# Side-chain edits in a minibinder for a clostridial DUF2508 protein

The target is a DUF2508 family protein from Clostridium.

Target sequence: MSKDSLVDYIKSVLNGNHENARILKAIDETKLEIEAAKSVFDSVDDPLLIEAAIYAEEAARKRYSHLMTLAKQRGITVNRNYILSKNIKFAE

Starting binder sequence: SLARAIRALNTSLSVRANSLADKKELEDDLAEVEKQAKNGTISKKKAKKEIKFIKDQIKFVEDEIADLDDSISRLEKYIAKLLAELHHH

A model of the two together, with the target as the first chain:
């Protein structure tokens, strides 16, 4: 294995880890956007604000679905910390 | 608008279908791990860890489906409200 081949391999691993972290962060941010849109939908009576909340949730759910597909393709485990946090809460 | 709300409903239904497919895959994975433990292909200790991991992922997907069902129910009520308002005109 040439020195250049080893360097290329190491760069590939490091770039993969950064991309996985980026995808996980984007998933978390998108879940917050969904919750924010749902909160607006529940709390306002103005028809224009209700419609804006519906559009915001739709867009966020499409982006979430895309990100989950990317995570699945990369073998990323997305949900472990969320599940563990819920389990700790119920263990009390 | 009504057309936009229906489109948003269809988006949520489509995402829900994908989540159900993910759940089915996890259920199949769980059955395979349980089979491997029973026939000795993997140790009981290793199987127990894997089973817990898969079950935790199934619970996460079930929670996502419940969240989608809540959003779908809200959209259906909103659409019904829009239809009722059109009837008043």

Every structure and outcome reported here is a computed prediction, not a measurement.

## Design 1

Four binder edits, E to H at position 25, F to Q at 53, D to L at 63 and R to L at 74, are together predicted to weaken binding. H25 loses the salt bridge to target K72. L74 still rests against target F41 but cannot pair with D42. Q53 exchanges packing against target T77 and R80 for a backbone hydrogen bond to N79.

New contacts join binder L63 to target Y82, binder F60 to target M68, and binder R4 to target E51. The two lost charge pairs may outweigh these gains, although no edit is isolated. The starting binder remains the parent sequence.

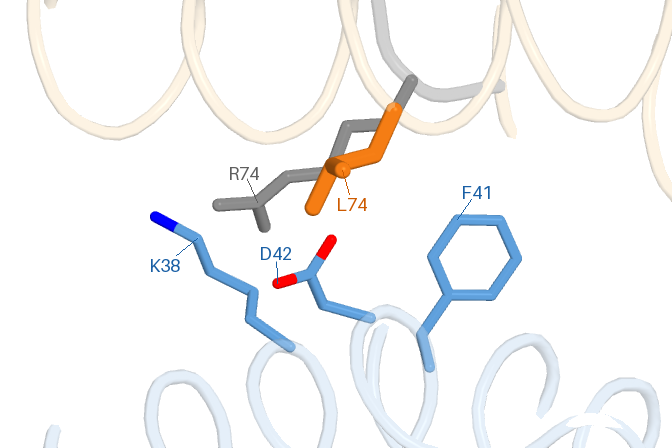
R to L at binder position 74, with the old side chain in gray, the new one in orange and target K38, F41 and D42 in blue. In every panel, a dashed line is a polar contact in that particular model; a bond that most other predictions lack is treated as absent in the text.

## Design 2

K to A at position 59 leaves predicted binding about the same. The lysine, on the binder's second helix, has no stable partner on the target, and alanine only grazes target R80. The long side chain appears dispensable, but the edit is not kept.

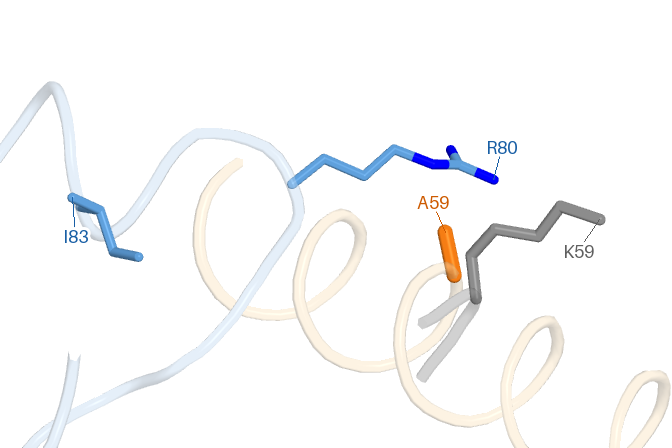
K to A at binder position 59, with target R80 and I83.

## Design 3

With T to K at position 11, the design comes out behind in the prediction. On the first helix, threonine hydrogen-bonds to target E58 and lies against both E58 and K62. Lysine forms a salt bridge to E58 but gives up the hydrogen bond and the K62 contact.

Binder R7 also loses its salt bridge to target E58, binder A8 its packing there, and binder D22 its bridge to target K72. One new charge pair seems to displace a broader network, and T11 stays.

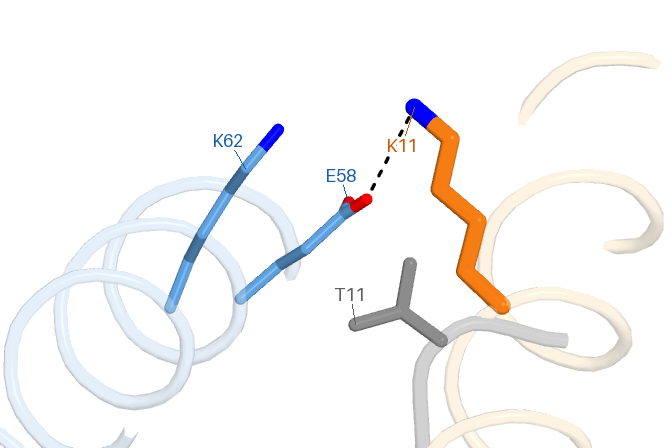
T to K at binder position 11, with target E58 and K62.

## Design 4

S to F at position 12 is predicted to strengthen binding. Serine scarcely reaches target R61, whereas phenylalanine lies across E57, E58 and R61. Charged side chains have hydrocarbon stems, and the ring probably benefits from covering them. Elsewhere, binder Y78 gains packing and a hydrogen bond with target E51, while binder D70 loses its salt bridge to target K38. This design becomes the parent sequence.

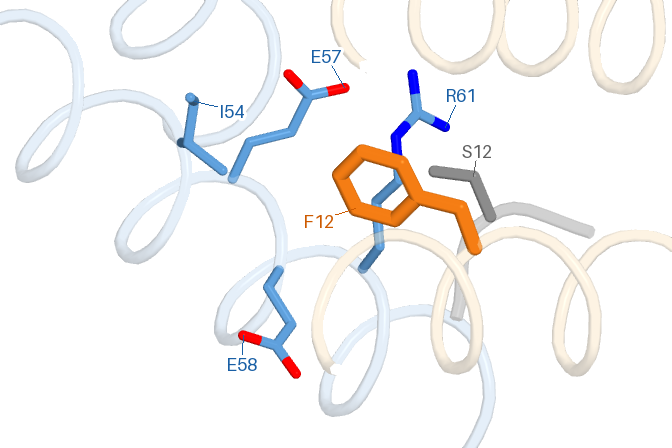
S to F at binder position 12, with target I54, E57, E58 and R61.

## Design 5

E to Y at position 64 comes out behind the new parent sequence in the prediction. The glutamate sits against target Y64 and hydrogen-bonds to it. The tyrosine instead meets target I34 and hydrogen-bonds to E57, and the binder as a whole docks differently. In this sequence context, the larger ring may unsettle the original fit. The edit is dropped.

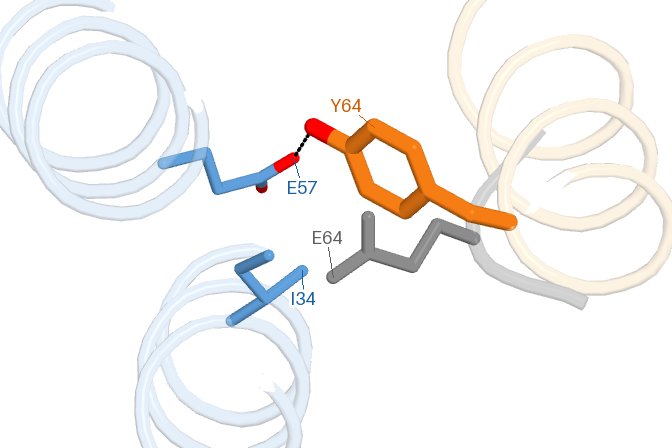
E to Y at binder position 64, with the old binder laid onto the new pose beside target I34 and E57.

## Design 6

This design combines F to L at position 12, D to G at 56, E to F at 64 and R to K at 74, and the set is predicted to weaken binding. The binder again shifts. L12 touches target I54, while binder F64 leaves target Y64 for I54 and the E57, E58 and R61 patch that binder F12 had covered. K74 only brushes target F41 and V44, without the arginine's salt bridge to D42. Position 56 has no lasting contact before or after.

The new ring may be taking over the old ring's site at a cost to the rest of the interface, but the edits cannot be separated. None is retained.

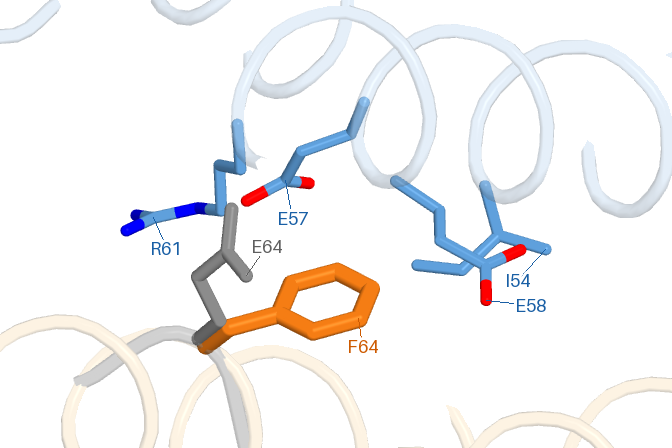
E to F at binder position 64, with the old binder laid onto the new pose beside target I54, E57, E58 and R61.

## Design 7

R to K at position 4, D to S at 56, D to P at 63 and R to M at 74 leave the design behind in the prediction. K4 keeps the contact with target Y55, and S56 adds a backbone hydrogen bond to target N79. Binder V15 and N18 gain contacts with target R61 and S65, respectively.

M74 lies against target F41 and D42 but forms no salt bridge. P63, like the aspartate before it, has no stable target partner, yet proline can distort a helix. Either edit could account for the decline, and the parent sequence stands.

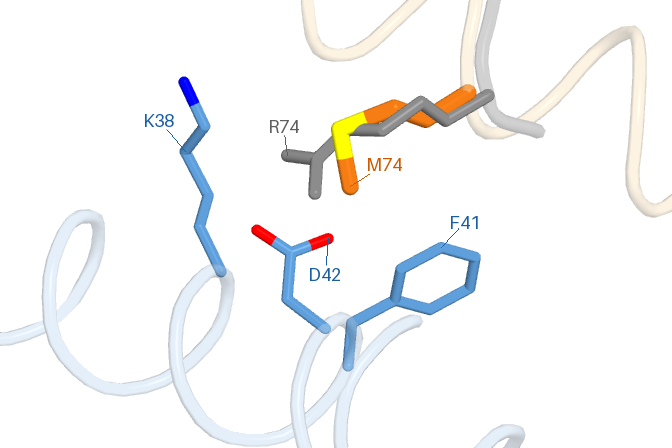
R to M at binder position 74, with target K38, F41 and D42.

## Design 8

On its own, D to G at position 56 makes no clear difference in the prediction. Aspartate has no persistent contact to lose, and glycine merely skims target N79. The edit is not carried forward.

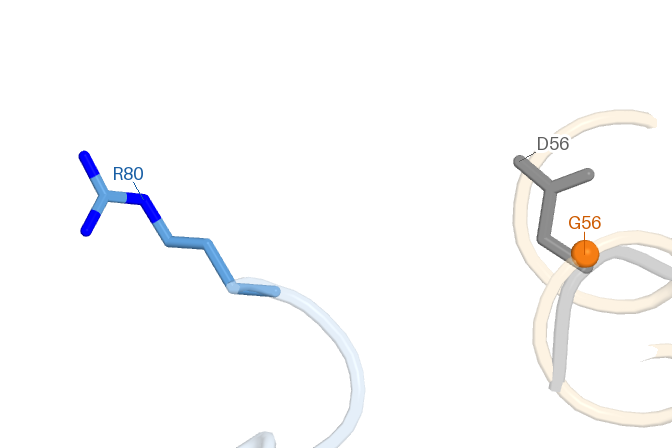
D to G at binder position 56, with target R80.

## Design 9

S to H at position 19 comes out level in the prediction. Neither residue engages the target from this site on the first helix. Contacts appear elsewhere, including a salt bridge from binder E64 to target K31, but bring no evident advantage. S19 stays.

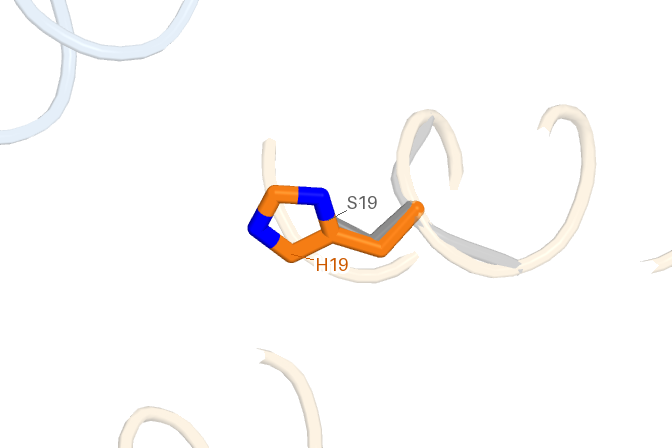
S to H at binder position 19, with no target residue near enough to draw.

## Design 10

A to E at position 8, Q to V at 57, L to E at 68 and L to K at 75 are predicted to weaken binding greatly. No reliable bound arrangement emerges, so only the old contacts offer clues. Binder A8 sits against target E58, L68 against target R61 and L75 against target I54, while Q57 hardly reaches target T77 and V78.

Three nonpolar contact residues thus become charged at once. Repulsion from target E58 and lost hydrophobic packing are plausible causes, though neither is tested alone. The design is set aside.

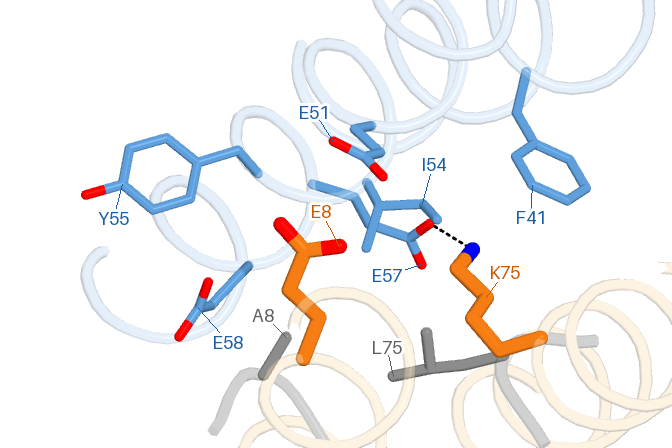
A to E at binder position 8 and L to K at 75, with target F41, E51, I54, Y55, E57 and E58.

## Design 11

With F to W at position 12, N to D at 18, A to G at 47 and E to F at 64, the design comes out far behind in the prediction. Its placement on the target is too uncertain to assign new contacts. In the parent sequence, F12 covers target E57, E58 and R61, E64 hydrogen-bonds to target Y64, N18 grazes target S65, and A47 has no stable partner.

Tryptophan may be too bulky, phenylalanine cannot preserve the hydrogen bond, and glycine may loosen the second helix. Their shares are unknown, and all four edits are discarded.

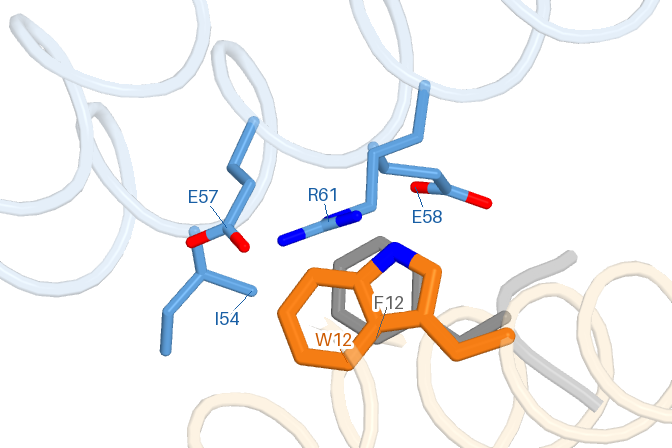
F to W at binder position 12, with target I54, E57, E58 and R61.

## Design 12

After F to N at position 53, predicted binding is essentially unchanged. The ring's packing against target T77 gives way to faint contacts with T77 and N79. Binder Q57 now settles against T77, perhaps compensating. The parent sequence keeps F53.

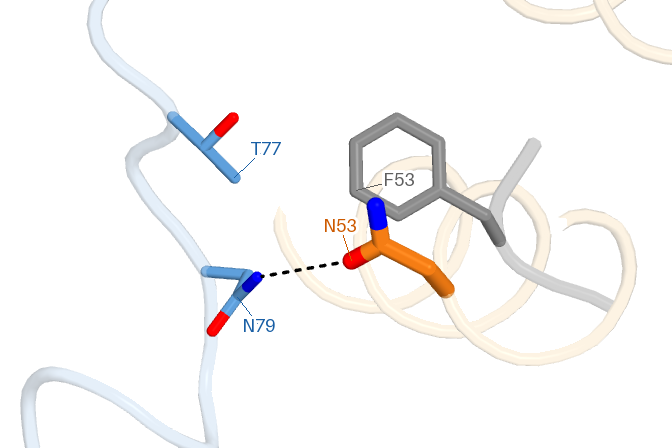
F to N at binder position 53, with target T77 and N79.

## Design 13

D to Q at position 56 roughly ties with the parent sequence in the prediction. Glutamine just reaches target N79, where aspartate has no regular contact, and binder E64 gains a salt bridge to target K31. Position 56 again looks peripheral, and the edit is not adopted.

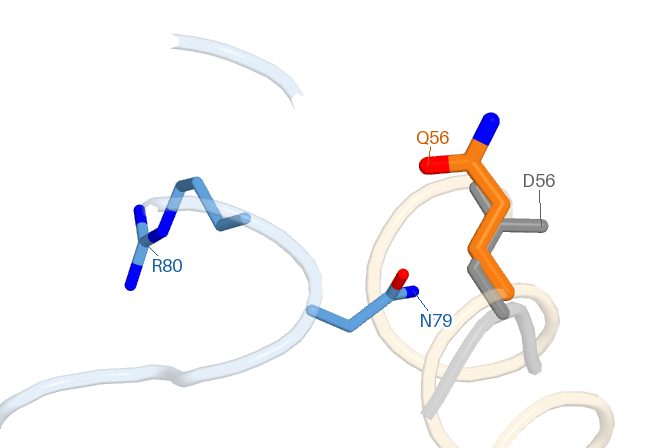
D to Q at binder position 56, with target N79 and R80.

## Design 14

F to Y at position 60 is predicted to leave binding much as it is. Tyrosine preserves the packing against target V78, extends it to N79 and hydrogen-bonds to target Y64. Binder D56 gains a backbone hydrogen bond to target N79, and binder D70 regains its bridge to target K38. These added contacts do not explain the flat result. F60 is retained.

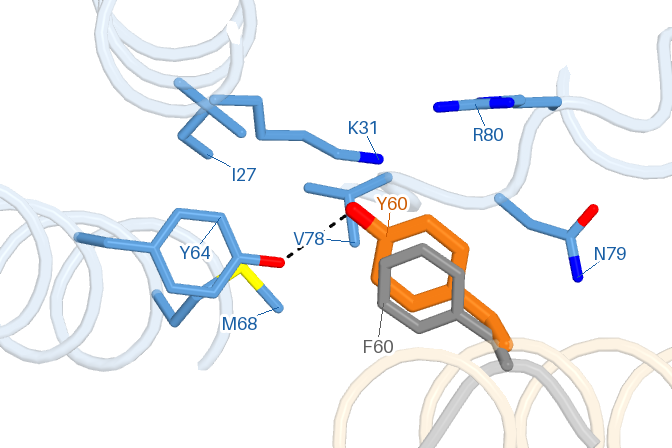
F to Y at binder position 60, with target I27, K31, Y64, M68, V78, N79 and R80.

## Design 15

R to K at position 7, A to N at 21, D to N at 56 and F to E at 60 together come out about even in the prediction. Position 7 only brushes target E58 either way, position 21 remains without a partner, and N56 skims target N79. E60 replaces packing against target V78 with marginal contacts to K31 and V78, suggesting that the ring is not essential here. The parent sequence is unchanged.

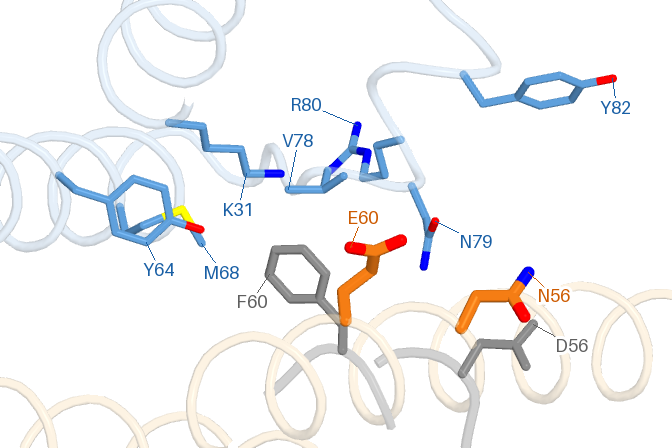
F to E at binder position 60 and D to N at 56, with target K31, Y64, M68, V78, N79, R80 and Y82.

## Design 16

D to G at position 56, K to A at 59, E to Y at 64 and R to K at 74 are together predicted to strengthen binding. Positions 56 and 59 make no stable contact before or after. Binder Y64 stays against target Y64, with its hydrogen bond now going to target R61. K74 keeps the packing against target F41 and the salt bridge to D42, without arginine's close approach to the like charge of target K38. Binder D70 recovers its bridge to that lysine, while binder Y78 loses packing against target E51.

Reduced repulsion may help, but no single edit earns the credit. Alone, the edits at 56 and 59 are neutral, the latter in an earlier parent sequence, and tyrosine at 64 is unfavorable, so context appears to matter. All four edits are kept.

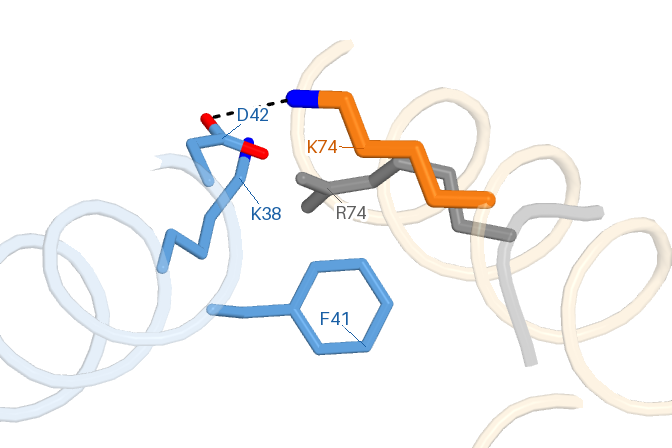
R to K at binder position 74, with target K38, F41 and D42.

## What the predictions favor

Design 16 is the best overall and comes out far ahead of the starting binder in the prediction. It carries F12, G56, A59, Y64 and K74, and its interface is modelled with confidence.

Final binder sequence: SLARAIRALNTFLSVRANSLADKKELEDDLAEVEKQAKNGTISKKKAKKEIKFIKGQIAFVEDYIADLDDSISKLEKYIAKLLAELHHH

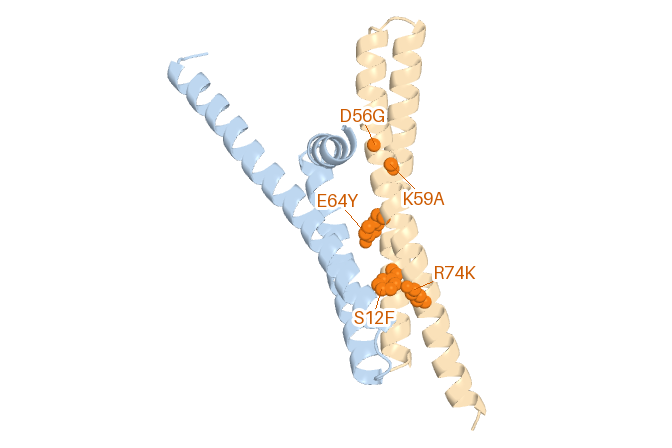
The whole final complex, with the target in pale blue, the binder in pale orange and side chains that differ from the start as orange spheres.

On the binder's first helix, the predictions favor phenylalanine at 12, covering target E57, E58 and R61. This is the only gain traced to a single edit. Beside it, threonine at 11 is preferred to lysine, and acidic residues at 22 and 25 pair with target K72.

On the second helix, the favored design places nonpolar side chains against the target: L68 on R61, L75 on I54, and Y78 on I50 and I54. Binder D67 and D70 pair with target K38, and S71 hydrogen-bonds to target E57 and R61. Position 74 appears to suit a positive side chain that spans target F41 and D42 without crowding K38. Tyrosine at binder position 64 is favored only in combination. Positions 19, 53, 56, 59 and 60 tolerate the substitutions tried.

The predictions argue against an aromatic residue at 64 when it comes with a shift in docking. More tentatively, since these edits come in groups, they disfavor replacing F12, removing the charge at 25 or 74, adding charge at 8, 68 and 75, and putting proline within the second helix.